The target is the thiol:disulfide interchange protein HelX from Rhodobacter capsulatus.

Target sequence: GYFAMQQNDPNAMPTALAGKEAPAVRLEPLGAEAPFTDADLRDGKIKLVNFWASWCAPCRVEHPNLIGLKQDGIEIMGVNWKDTPDQAQGFLAEMGSPYTRLGADPGNKMGLDWGVAGVPETFVVDGAGRILTRIAGPLTEDVITKKIDPLLAGTAD

Starting minibinder: PRRERERIFQDPELRRLKKKIYRLAKRAAGLPPDADDGDGGGYYGPMSPEAQRAIDRVMKEILRRFRQ

Modelled complex:
């Protein structure tokens, strides 16, 4: 039967699942590629949404761990927060990019909607666009093992 | 095939380098080297160019060893 949609909110995607629907994606391009969109968060796959900046020391600390997650096949959507295109692109060109898709939030529009107070912050978003958890601070090995891996295992086949 | 993340997490030399970069990041933020980096995390503010270069040197070494 039809149990994924609610009668009183015709714009809601299938939201019968627990957790909160992610706020809107509001991004400018970072470089030549178009930014990721709301639809990219609702493609049936669990993913990370990572807010970062080139000027952010703890973002640099987590960077190798993000590279490792990408190499394990985990999709990471990058939000370049309160940064400049030249600095952000320079950093990724030099150090490598862990991001499946990117976008820029120089004015904190998306960060405000998502409640981001600083960087780095990472959201685990399921394939229906619902936020499963929010992690403030760098993704250390311990944080990934204890807080992220269980969520990824719950949706991996 | 072995997952690259497991290699990074388990390698003793990479762990030593990560401890060093974490300490440099805390110094860049004006925090003591043993400041709490718990689950809620601290946000480290913008860093000076000198701090960035120091952190980047260690990060490049981590990434180089990652590829080996």
């Amino acid at each position: 039967g039809y149990f994924a949609m609610q009668q009183n909110d015709p714009n809601a995607m299938p939201t019968a699942l627990a957790g909160k629907e992610a706020p809107a994606v509001r991004l400018e391009p970072l470089g030549a590629e178009a930014p990721f969109t709301d639809a990219d968060l609702r493609d049936g796959k669990i993913k990370l949404v990572n807010f970062w900046a080139s000027w952010c020391a703890p973002c640099r600390v987590e960077h190798p761990n993000l590279i490792g997650l990408k190499q394990d096949g985990i999709e990471i959507m990058g939000v370049n927060w309160k940064d400049t295109p030249d600095q952000a692109q320079g950093f990724l060109a030099e150090m490598g990019s862990p991001y499946t898709r990117l976008g820029a939030d120089p004015g904190n529009k998306m960060g405000l909607d998502w409640g981001v107070a600083g960087v780095p912050e990472t959201f685990v978003v399921d394939g229906a666009g619902r936020i499963l958890t929010r992690i403030a601070g760098p993704l250390t090995e311990d944080v990934i093992t204890k807080k992220i891996d269980p969520l990824l295992a719950g949706t991996a086949d | 095939p072995r997952r690259e993340r497991e290699r990074i997490f388990q390698d003793p030399e990479l762990r030593r380098l990560k401890k060093k970069i974490y300490r440099l990041a805390k110094r860049a933020a004006g925090l003591p080297p043993d400041a709490d980096d718990g689950d809620g995390g601290g946000y480290y503010g913008p860093m000076s160019p000198e701090a960035q270069r120091a952190i980047d040197r260690v990060m490049k070494e981590i990434l180089r060893r990652f590829r080996q």

All structures and binding outcomes here are computed predictions, with no assay behind them.

The first design was G40P+R57E. The binder's Gly40, in a loop, grazed HelX's Ala136, while its Arg57, in helix 3, had no lasting contact. According to the structural model, the pair increased binding, and this became the working design. Pro40 only brushed the target's Ala136 and Gly137, and Glu57 found no partner. The binder's Tyr43 settled against HelX's Trp55, though its Asp39 lost a salt bridge to HelX's Lys147. Proline may have steadied the loop, but neither replacement was tested alone.

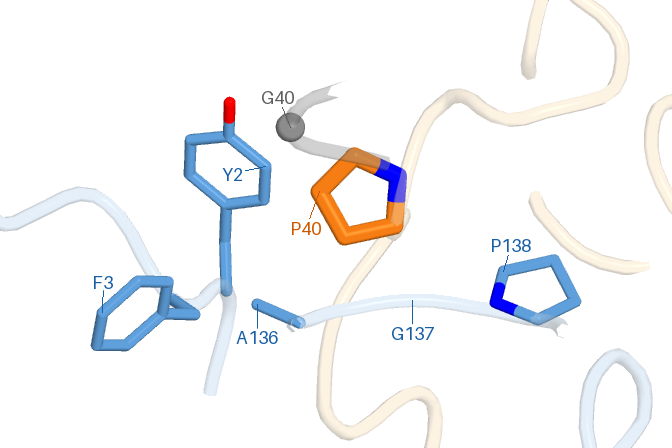
G40P near HelX's Ala136, Gly137 and Pro138, with the old residue in gray, the new one in orange and the target's in blue. Each close-up shows one of several predicted models, with close polar atoms joined by dashes; the text follows the consensus of the predictions, so the two can differ.

Y43M replaced the loop tyrosine that lay against HelX's Trp55 and Trp81. It left an about equally good binder in the prediction and was not kept. The binder shifted on the target, and Met43 met HelX's Pro58 and Pro138, perhaps trading one nonpolar patch for another.

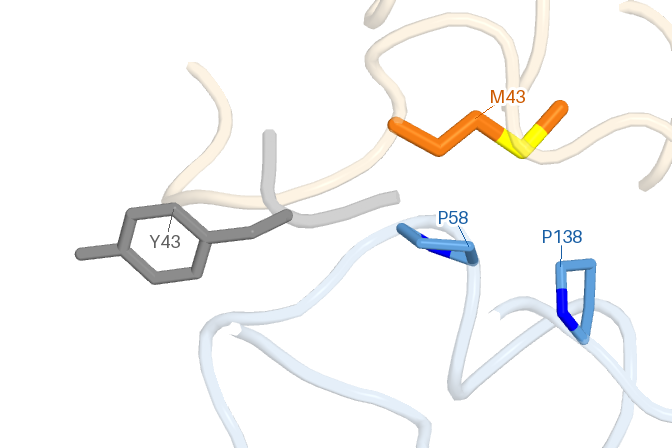
Y43M with the target's Pro58 and Pro138.

R5H changed a helix 1 arginine that touched HelX's Gly68 and Leu69 and formed salt bridges with its Asp72 and Asp149. With histidine introduced, what we saw was steady predicted binding, so the working design stood. His5 kept the packing and hydrogen-bonded to both aspartates, which may have made up for the salt bridges.

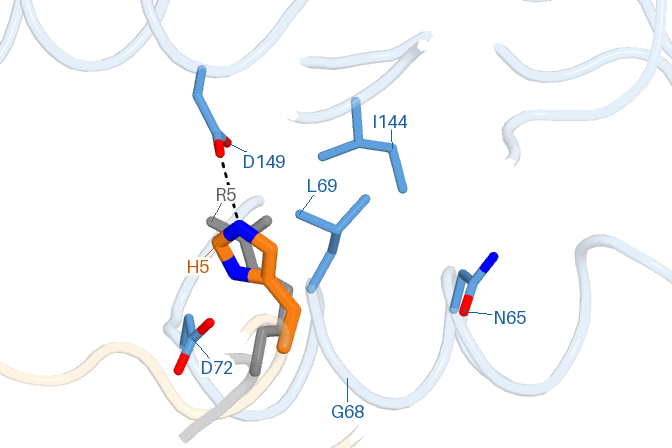
R5H among HelX's Gly68, Leu69, Asp72 and Asp149.

G42E put an acid in place of a loop glycine that skimmed the target's Val119. For this variant, modelled binding persisted essentially unchanged, and glycine stayed. Glu42 rested on HelX's Ala117 but formed no salt bridge, so its charge seemingly had little to offer.

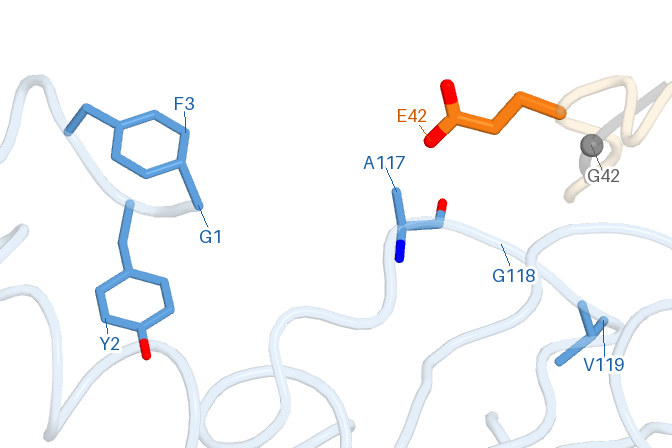
G42E beside the target's Ala117, Gly118 and Val119.

Y22K, in helix 2, replaced a tyrosine that contacted HelX's Val61 and Thr140 and hydrogen-bonded to its Glu141. Introduced into the binder, it improved the computed affinity and joined the working design. Lys22 touched only the target's Thr140, while the binder's Asp56 gained packing against HelX's Arg60. These contacts hardly explain the gain, though a positive charge near the target's Glu141 plausibly helped.

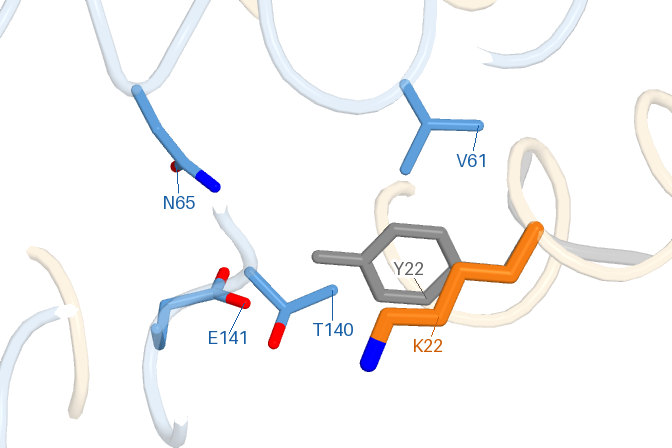
Y22K with HelX's Val61, Thr140 and Glu141.

Y43F removed the hydroxyl from the loop tyrosine resting on the target's Trp55. The predicted effect was neutral, and tyrosine was retained. Phe43 made no consistent contact, suggesting that the ring's packing was dispensable or was offset elsewhere, as where the binder's Lys22 reached HelX's Val61.

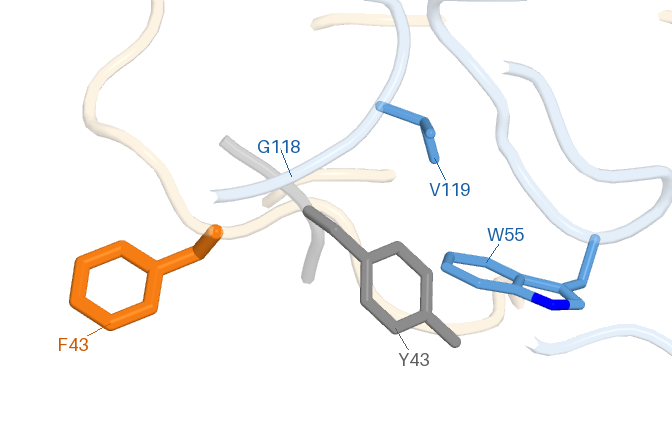
Y43F with the target's Trp55, Gly118 and Val119.

M47P altered a loop methionine that leaned on HelX's Ala57 and Arg60. According to the model, it decreased binding sharply, and it was dropped. The binder could no longer be placed reliably, leaving no new contacts to read. Proline lacks methionine's reach and restricts the backbone, and either could have been responsible.

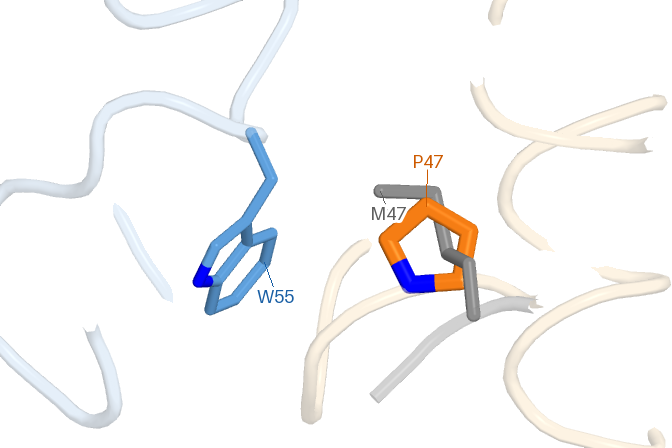
M47P with HelX's Trp55.

I21Y swapped a helix 2 isoleucine in light contact with the target's Arg60 and Val61. It left a much weaker binder in the prediction, so isoleucine stayed. No trustworthy bound arrangement emerged, possibly because the ring was too large for the space between helix 2 and HelX.

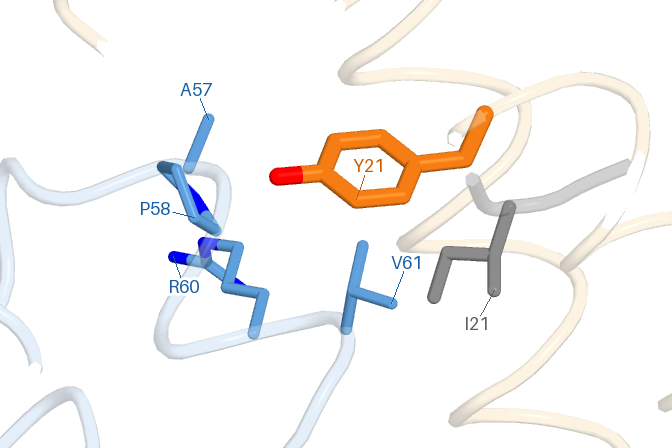
I21Y with the target's Ala57, Pro58, Arg60 and Val61.

L14Y, also in helix 2, replaced a leucine with no regular partner on the target. With tyrosine in place, we saw much tighter predicted binding, and this became the working design. Tyr14 lay against HelX's Glu141 and hydrogen-bonded to its Asn65, which lost its bond to the binder's Lys18. The longer side chain probably spanned a gap that leucine could not, supplying both packing and a polar tip.

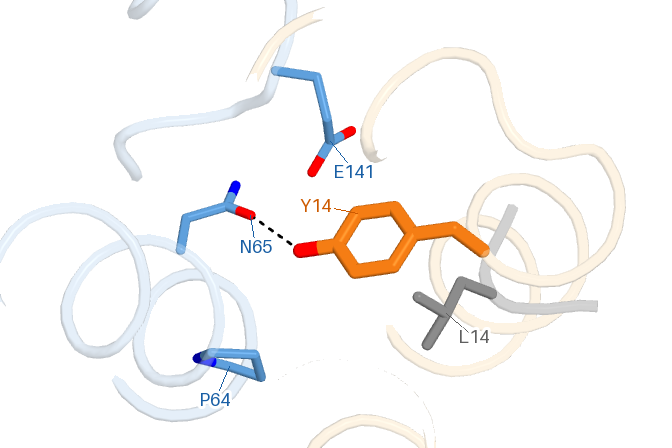
L14Y near HelX's Pro64, Asn65 and Glu141.

D37W exchanged a loop aspartate that only just reached the target's Pro138 and Thr140. For this variant, computed binding stayed about level, and it was set aside. Trp37 covered HelX's Pro58, Val61 and Pro138, but losses elsewhere may have cancelled the benefit: the binder's Ile21 left the target's Val61, and its Leu63 left the target's Met95.

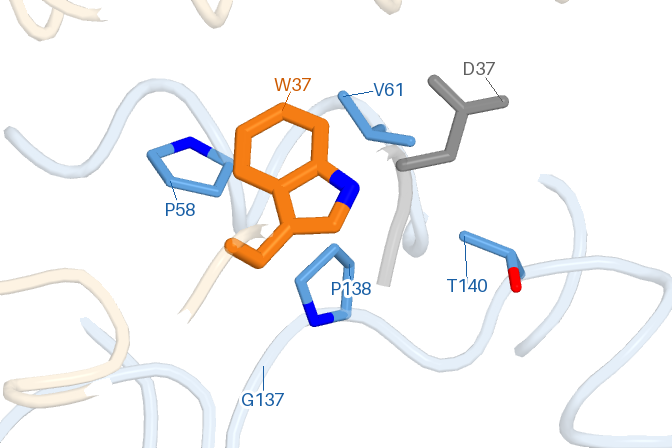
D37W with HelX's Pro58, Val61, Pro138 and Thr140.

G42N returned to the loop glycine, now brushing the target's Gly118 and Val119. In the binder it gave a conserved predicted affinity, and the working design was unchanged. Asn42 held no stable contact, consistent with a tolerant position at the edge of the interface.

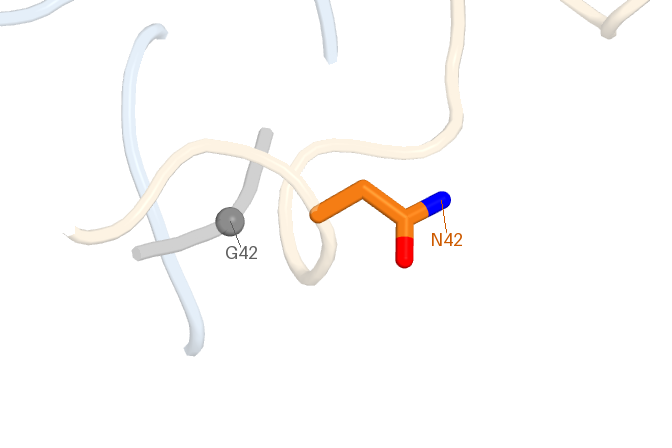
G42N, with no target residue near enough to show.

F9Y added a hydroxyl to a helix 1 ring nestled against HelX's Asn65, Glu141 and Ile144. The modelled effect was slightly unfavorable, so phenylalanine remained. Of those target residues, Tyr9 kept only Glu141. The hydroxyl may have fitted poorly beside HelX's nonpolar Ile144.

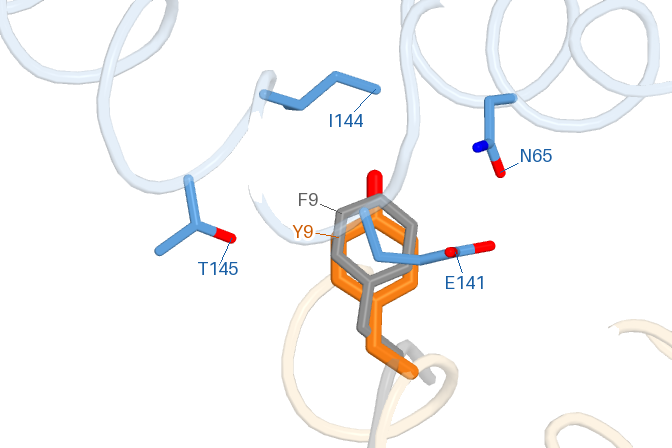
F9Y with the target's Asn65, Glu141, Ile144 and Thr145.

G42R+M59I changed both the loop glycine by HelX's Gly118 and Val119 and a helix 3 methionine seated among the target's Arg60, His63, Pro64, Phe91 and Met95. According to the model, the pair left binding largely unaffected, and it was not carried forward. Arg42 found no lasting partner, and Ile59 lost HelX's His63 and Phe91 while keeping the rest. A shorter hydrophobic side chain apparently sufficed, although the two effects could not be separated.

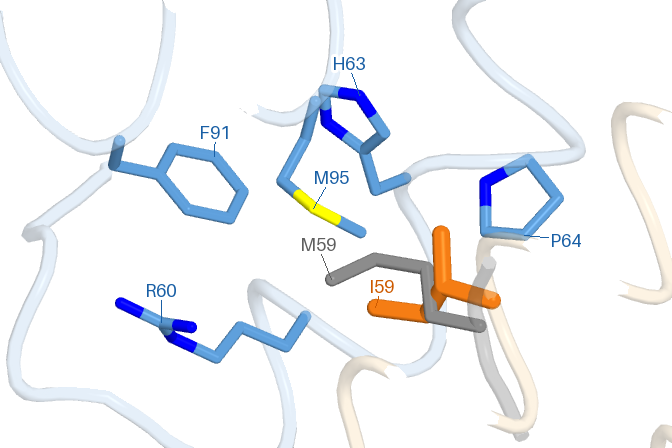
M59I among HelX's Arg60, His63, Pro64, Phe91 and Met95.

A25V+M59Y replaced the same methionine along with a helix 2 alanine that touched the target's Ala57. The pair left a far weaker predicted binder and was discarded. Val25 contacted HelX's Ala57, Pro58 and Val61. Tyr59 hydrogen-bonded to the target's His63 and the backbone of its Met95, but lost its Arg60 and Phe91. Extra bulk may have spoiled the fit despite the new bonds, though neither replacement can be blamed alone.

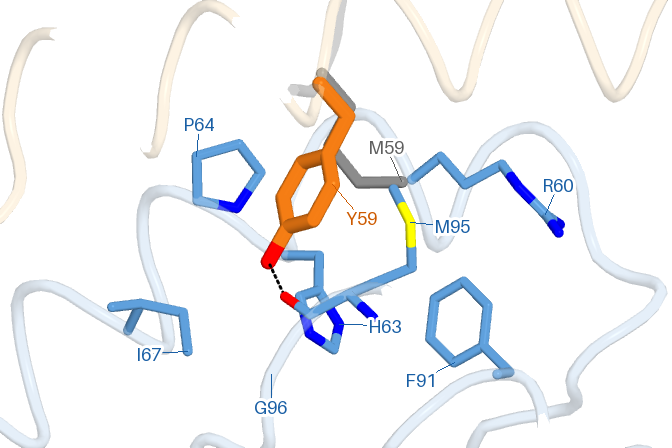
M59Y among the target's Arg60, His63, Pro64, Phe91 and Met95.

The best design overall was L14Y+Y22K+G40P+R57E, predicted to bind far better than the start, with a confidently modelled interface.

Final sequence: PRRERERIFQDPEYRRLKKKIKRLAKRAAGLPPDADDGDPGGYYGPMSPEAQRAIDEVMKEILRRFRQ

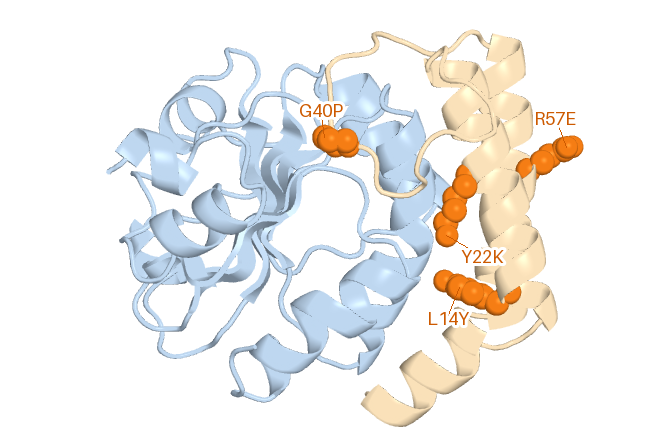
The final complex, with HelX in pale blue, the binder in pale orange and the side chains of L14Y+Y22K+G40P+R57E as orange spheres.

In sum, the predictions favored a binder that surrounded HelX's Asn65 and Glu141, with tyrosine at binder position 14, lysine at 22 alongside Lys18, and phenylalanine narrowly over tyrosine at 9. In the final model, both lysines formed salt bridges with that glutamate. Binder position 5 accepted arginine or histidine as a polar partner for the target's Asp72 and Asp149. The binder's nonpolar Ile21, Ala25, Met47, Met59 and Leu63 covered the surface around HelX's Ala57, Val61, Pro64 and Met95, while its Asp56 and Lys60 paired with the target's Arg60 and Glu94.

The favored design also carried Pro40 and Glu57, supported only as a pair, whereas the replacements at binder loop positions 37, 42 and 43 made little difference. The predictions argued against proline at 47, tyrosine at 21, and valine at 25 combined with tyrosine at 59. Facing the HelX helix that runs from Ala57 through Pro64, they preferred nonpolar side chains without aromatic bulk.